Designing a minibinder for an Mrr domain protein

The target is a type IV restriction endonuclease Mrr domain-containing protein.

Target sequence: MRNTLSYEEISDGTHFEELVAAYFRDIKEDKNNNISNVDLIQNGIGSDGGVDILIDFSISDDIKIFKRRWIVQCKFWDKNIPASAINTINIPTLIHSYKASGYLLICKSNPTETVTKLFTRLNDECRYNYHYEYWDGRQFLQKLKIRRSLFEVFFPDYNEFLTSKLPTQ

Starting binder sequence: MSWLERLFKYGMRKNGLLTPEQEEKLRKFFKDEPEKAEEFYKKYRKSLPYSPETMKKLVKLIN

Predicted structure:
Amino acid sequence: MRNTLSYEEISDGTHFEELVAAYFRDIKEDKNNNISNVDLIQNGIGSDGGVDILIDFSISDDIKIFKRRWIVQCKFWDKNIPASAINTINIPTLIHSYKASGYLLICKSNPTETVTKLFTRLNDECRYNYHYEYWDGRQFLQKLKIRRSLFEVFFPDYNEFLTSKLPTQ
Amino acid sequence: MSWLERLFKYGMRKNGLLTPEQEEKLRKFFKDEPEKAEEFYKKYRKSLPYSPETMKKLVKLIN
Repeated sequence: MRNTLSYEEISDGTHFEELVAAYFRDIKEDKNNNISNVDLIQNGIGSDGGVDILIDFSISDDIKIFKRRWIVQCKFWDKNIPASAINTINIPTLIHSYKASGYLLICKSNPTETVTKLFTRLNDECRYNYHYEYWDGRQFLQKLKIRRSLFEVFFPDYNEFLTSKLPTQ
Repeated sequence: MSWLERLFKYGMRKNGLLTPEQEEKLRKFFKDEPEKAEEFYKKYRKSLPYSPETMKKLVKLIN
């Protein structure tokens, strides 16, 4: 029985991508945000385009509903993610061609320092208001901790541990 | 049980389609026809597990 939330219950990259998709679908249920809808397009197993998920957030400022699009790349590697694995030269082209606002790398491990320094520089110097973000494995686990609705499907052993600890009344 | 089976089961439950009979048929489907389960997932992954229409198609497929 697992007593901590971890990626040990996630079997492969496809499973991880579904977890990421489920996370974003779940956040629209939060009552304390201005996101009225979350639309996801998953590009299928084995996509070579550098886009695993497209996310359209519908965001309201009480005048108009705006669409904010993110490109999401998922990497389920034990090794740190080098720039070549995500083809960093092509990322601005992907953002532009998909009419997105930004690019988010989500990984089980960590991006290399080359990747993180590049993203920092692009964010600081970008003339097109493009955003380059990453969530490393520990950051994503922290975000998942409050998503109890996902545990039955993605973390069944951890879910069983949590339910076994609840007092019966 | 595979994570894909858990996802299908969860989707059927959320849409009111998971009876004990259907749960048994789903388990047998994954045991006997895992390649068809993968095909269904690839075809309908955009709407899994929350679309009532997709889950009804799954129920027809496993019956």

The structures and binding effects described here are a prediction model's informed guesses, and none has been measured.

1. The first design is R6I+R13E+R45A. Binder R6 hydrogen-bonds to the backbone of target V153, while binder R13 forms a salt bridge with target E152, and binder R45 with target E17 and E18. Binding is predicted to be far looser than for the starting binder, which remains the parent. No reliable pose emerges, plausibly because removing positive charge and adding negative charge suits this acidic surface poorly.

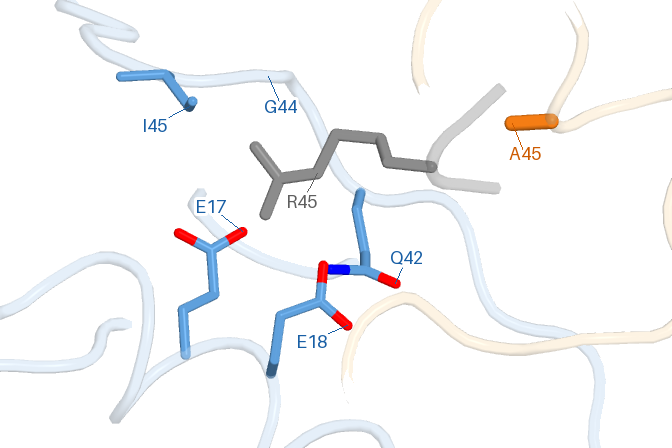
R45A overlaid on the parent's pose near target E17 and E18, with the old side chain gray, the new one orange and target residues blue. These views use one predicted model apiece and draw its polar contacts as dashes; a bond that most other predictions lack is treated as absent in the text.

2. S47K changes a serine in the binder's third helix that has no lasting target contact. Think of it as neutral for predicted binding, so the parent stays. The lysine finds no steady partner either, though neighboring binder K46 now rests against target Q42 and N43.

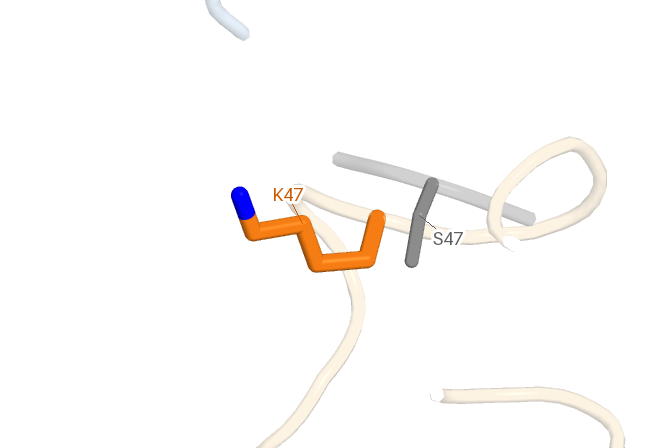
S47K, with no target residue near enough to draw.

3. L7A trims a first-helix leucine that sits against target V153. The modelled complex seems more loosely bound. Alanine only grazes the valine, and binder W3 loses contact with target T14, suggesting that leucine's bulk helps seat this helix.

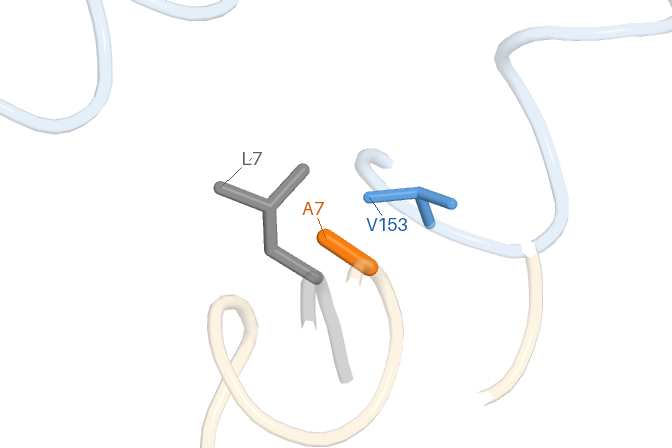
L7A beside target V153.

4. R13H+K46Y+L48W replaces the arginine paired with target E152, plus two residues that brush target R25. With these in place, predicted binding falls sharply. The model cannot place the binder with confidence, so a lost salt bridge and crowding by the large rings are both only possibilities.

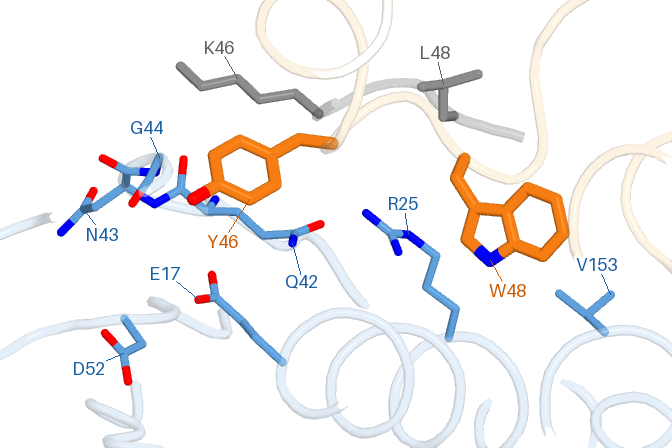
K46Y and L48W overlaid on the parent's pose, with target residues including R25 and Q42.

5. Y41D+R45K+K46A reworks the third helix. Binder Y41 lies against target T14, E18 and I45 and hydrogen-bonds to that glutamate, binder R45 pairs with target E17 and E18, and binder K46 skims the surface. Predicted binding worsens, with no dependable pose. An aspartate near target E18 may be repelled, though its effect is not isolated here.

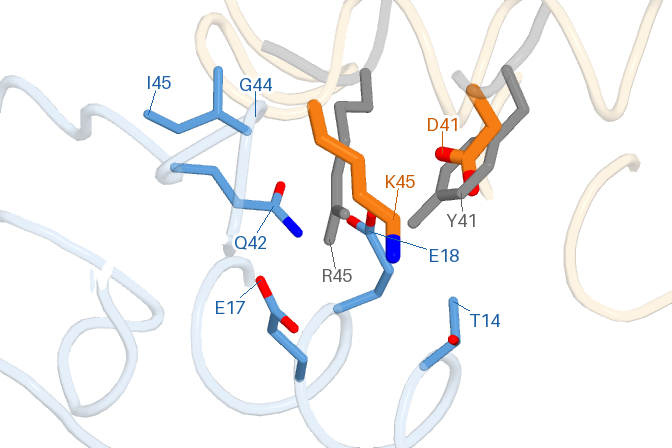
Y41D and R45K near target T14, E17 and E18.

6. Y41R alone puts a positive charge in place of the tyrosine that hydrogen-bonds to target E18. Against the parent, this design is expected to bind more weakly. The arginine touches target T14 and forms a salt bridge with target E18, but binder R45 loses its own bridge to that glutamate. The design seems to give up a well-fitted ring merely to move a charge pair.

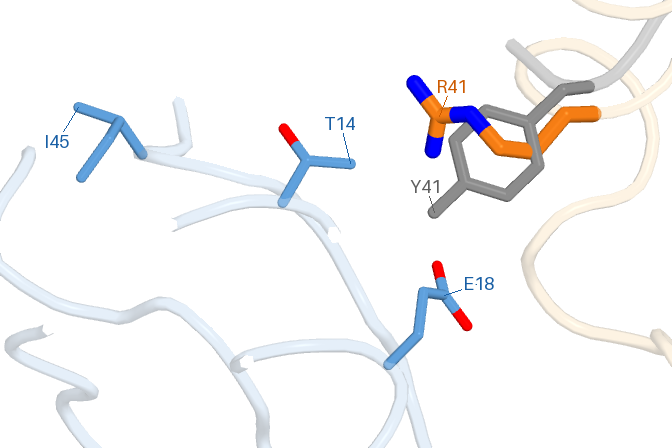
Y41R with target T14, E18 and I45.

7. W3Q replaces a first-helix tryptophan that spreads across target T14, H15 and E18. The binder is predicted to hold more loosely than the parent. Its pose is uncertain, but a small polar amide is probably a poor stand-in for the broad indole ring.

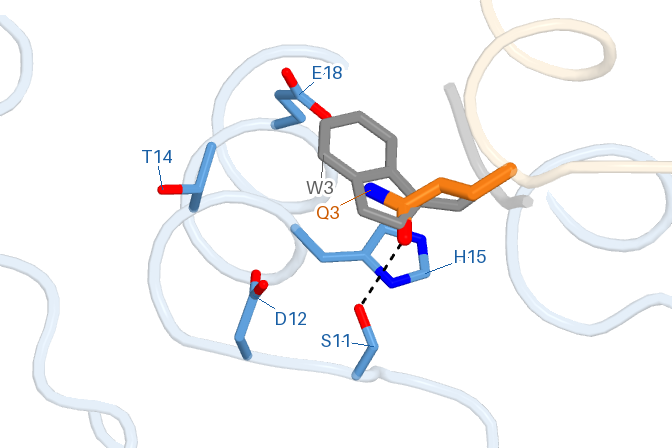
W3Q near target T14, H15 and E18.

8. R45Q swaps the arginine that bridges target E17 and E18 for a neutral side chain. Think of it as a downgrade to predicted binding. Glutamine makes only glancing contact with target E17 and its surroundings, which suggests that arginine's charge and reach matter here.

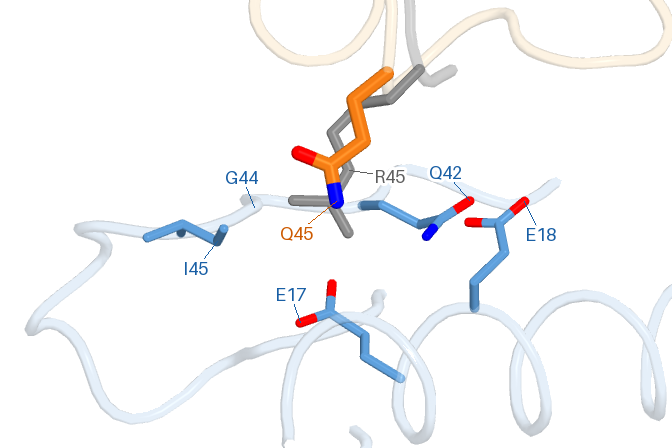
R45Q near target E17, E18 and G44.

9. Y41R+R45H+Y50F changes both third-helix partners of target E18, along with a loop tyrosine resting on target R25. The modelled complex seems more loosely bound and has no trustworthy pose. Y41R already hurts alone, and a mostly uncharged histidine is unlikely to replace the salt bridges of binder R45.

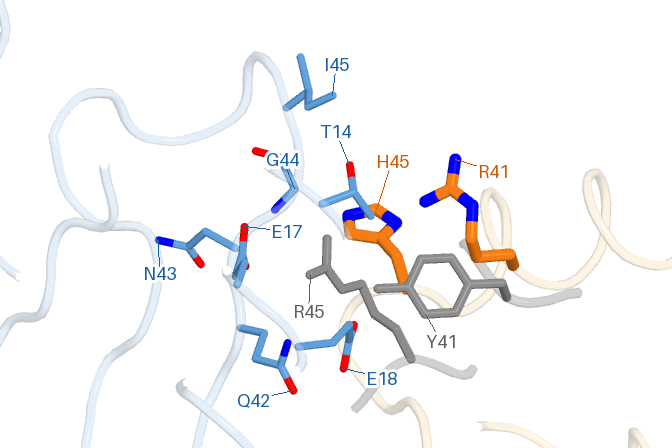
Y41R and R45H near target T14, E17 and E18.

10. W3L puts an aliphatic side chain where tryptophan covers target T14, H15 and E18. With it in place, predicted binding falls, and the pose is unresolved. Since glutamine and leucine both fall short, the site probably favors a large, flat ring over hydrophobicity alone.

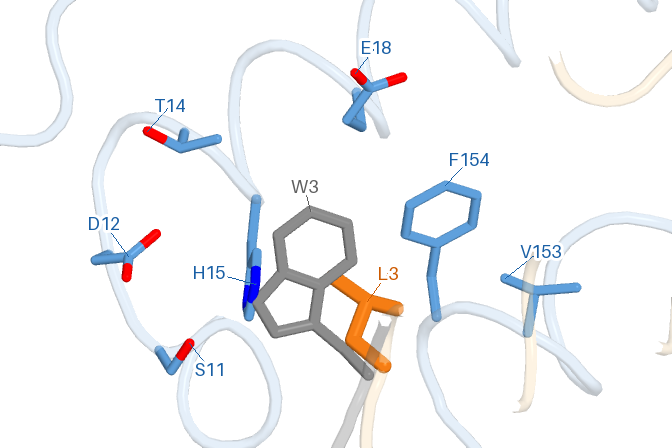
W3L with target residues including T14, H15 and E18.

11. R13A+K42Q+R45N neutralizes the arginines paired with target E152, E17 and E18, and a lysine lying against target I45. Predicted binding worsens greatly. There is no reliable pose to inspect, but as in design 1, stripping positive charge from both helices is a plausible cause.

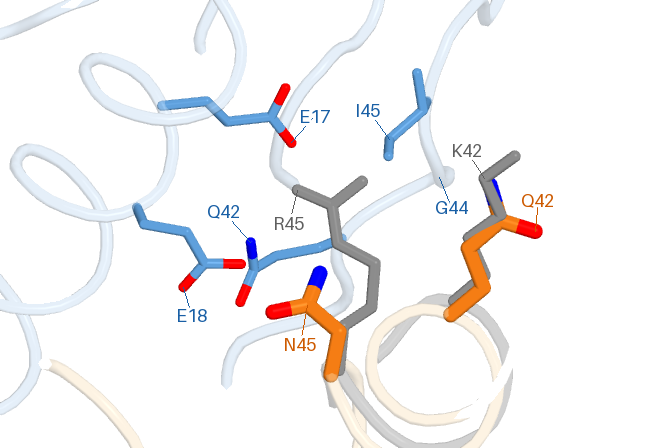
K42Q and R45N overlaid on the parent's pose near target E17, E18 and I45.

12. S47K+Y50L+L58F changes the loop tyrosine on target R25 and two residues without steady target contacts, in the third and fourth helices. Against the parent, this design is predicted to bind more tightly, and it becomes the new parent. Binder L50 still rests on target R25, while binder K47 and F58 find no lasting partners. Binder L7 even loses its contact with target V153, and binder R45 its bridge to target E18, so the contacts do not explain the gain.

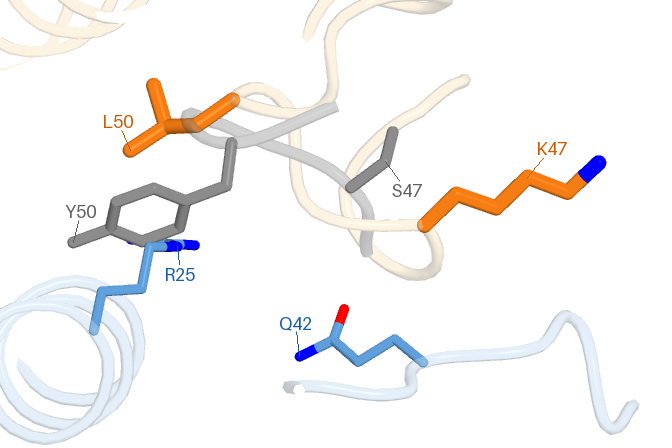
S47K and Y50L near target R25 and Q42, with the old binder overlaid on the new pose.

13. K9L replaces a first-helix lysine that has no stable contact with the target. Binding is predicted to be looser than for the new parent. Leucine makes no steady contact either, leaving the cause unclear.

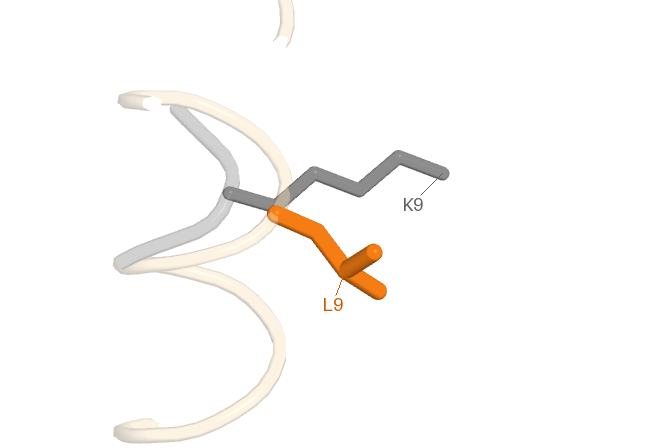
K9L, with no target residue within drawing range.

14. K47E+P49L+L50E alters a lysine with no steady partner, a loop proline that grazes target E18, and the leucine on target R25. Think of the set as neutral for predicted binding, and it is not carried forward. Binder E50 gains a salt bridge with target R25, which binder L49 also brushes. That benefit may be offset by the cost of bringing more negative charge toward an acidic site.

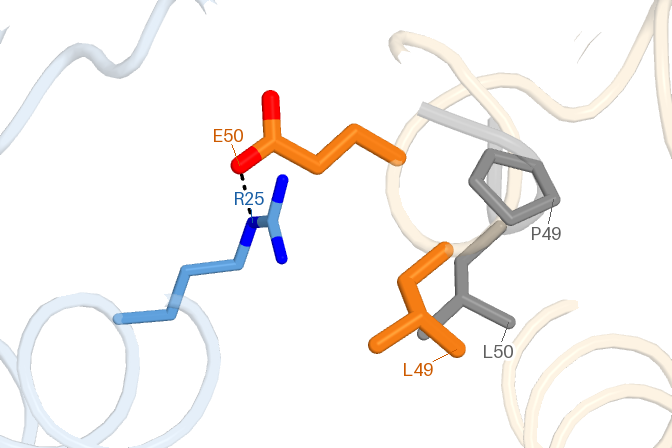
P49L and L50E beside target R25, with the old binder overlaid on the new pose.

15. Next is R13H+K46L+L48F. In this parent, binder R13 only skims target E152, binder K46 skims target Q42 and N43, and binder L48 sits against target L40 and Q42. The modelled complex seems more loosely bound. The new leucine settles against target Q42 and N43, but the histidine has no steady partner and the phenylalanine merely brushes target R25, so the losses may outweigh the gain.

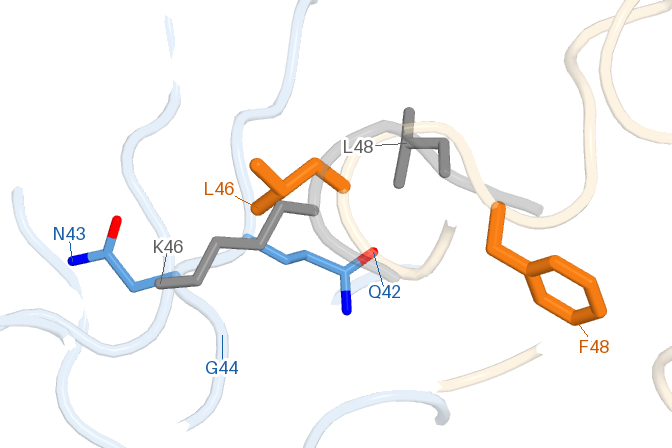
K46L and L48F near target Q42, N43 and G44, with the old binder overlaid on the new pose.

16. Y10M+R13M+L50F changes residues that meet target V153, E152 and R25, respectively. With these in place, predicted binding falls. Binder M10 keeps the valine contact, but M13 and F50 hold on to nothing. Those losses may matter more than the restored contacts of binder L7 with target V153 and binder R45 with target E18.

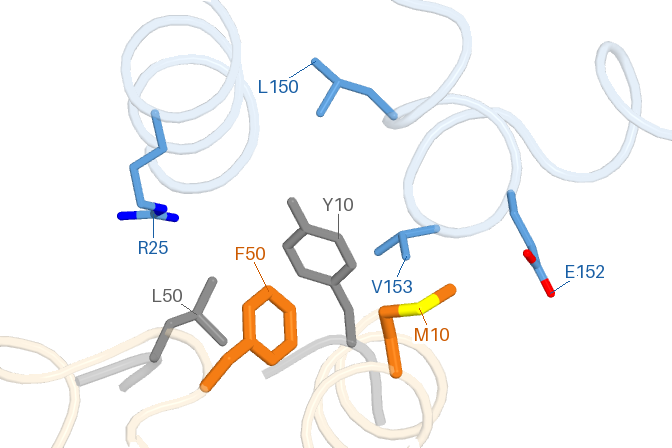
Y10M and L50F with target R25, L150, E152 and V153.

17. K9L+L48G+L61F replaces the loop leucine lying on target L40 and Q42, plus two residues with no lasting target contact. Predicted binding improves, making this the parent, even though K9L hurts alone. Binder L9 and F61 stay off the target, and G48 only grazes it. However, binder K46 gains a backbone-to-backbone hydrogen bond with target Q42, the backbone of binder K47 bonds to target R25, and binder L50 reaches target A22. A small, flexible glycine may let the loop settle closer, though no design tests it alone.

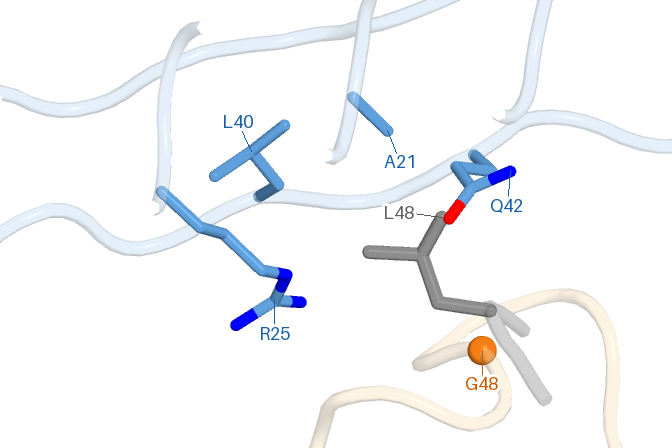
L48G with target A21, R25, L40 and Q42.

18. Y44H changes a third-helix tyrosine that makes no steady target contact. Against the parent, this design is expected to bind more tightly, and it is carried forward. Histidine has no steady contact either, so the effect is presumably indirect.

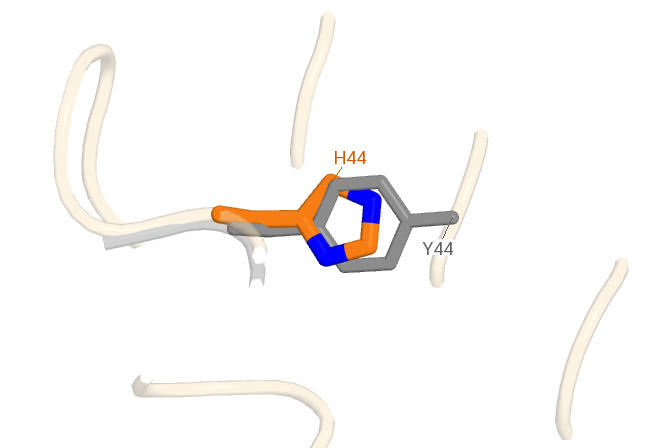
Y44H, with no target residue close enough to show.

19. Y41F removes just the hydroxyl from the tyrosine that rests on target T14 and hydrogen-bonds to target E18. Binding is predicted to be far looser than for the parent. The pose shifts and the ring loses contact. Binder K47 takes over target E17 from binder R45, while binder K46 lets go of target I41 and Q42. The hydroxyl's hydrogen bond appears to keep the whole helix in register.

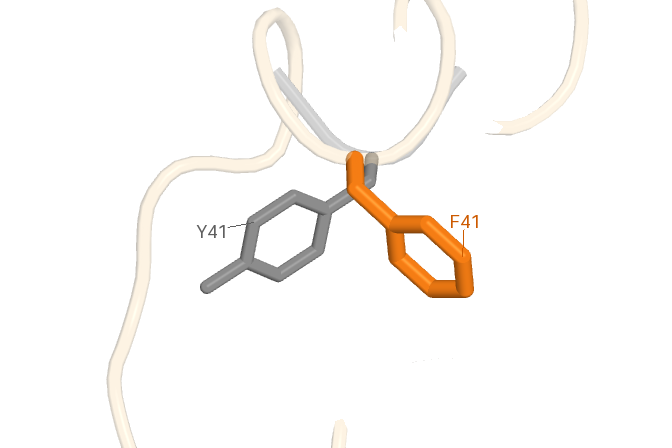
Y41F with the old binder overlaid on the new pose and no target residue near enough to draw.

The best binder is design 18, which carries K9L+Y44H+S47K+L48G+Y50L+L58F+L61F. It is predicted to bind far better than the start, with a confidently modelled interface.

Final binder sequence: MSWLERLFLYGMRKNGLLTPEQEEKLRKFFKDEPEKAEEFYKKHRKKGPLSPETMKKFVKFIN

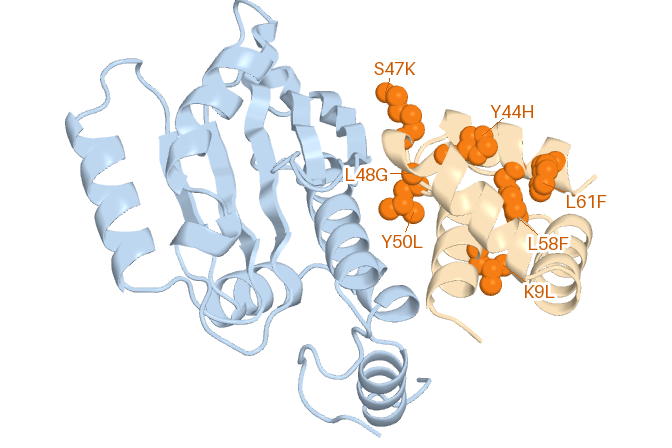
The final complex, with the target pale blue, the binder pale orange and side chains that differ from the start as orange spheres.

The predictions favor a binder anchored on the target helix carrying T14, H15, E17 and E18. That calls for a broad tryptophan ring at binder position 3, a tyrosine at 41 whose hydroxyl reaches target E18, and an arginine at 45 to pair with target E17. Around target V153, they favor a full-sized leucine at binder position 7. Binder R6, Y10 and R13 add hydrogen bonds, packing and a salt bridge with target E152, although none is tested alone.

Near target R25 and Q42, the favored design hydrogen-bonds through the backbone of binder positions 46 and 47, with glycine at 48 and leucine at 50. Designs that introduce new aromatic residues at 48 or 50 fare worse, though always alongside other substitutions. Positions off the interface, such as binder 44, can also matter. Above all, the predictions argue against stripping the binder's interface arginines, shrinking its W3 or L7, or giving up the hydroxyl of its Y41.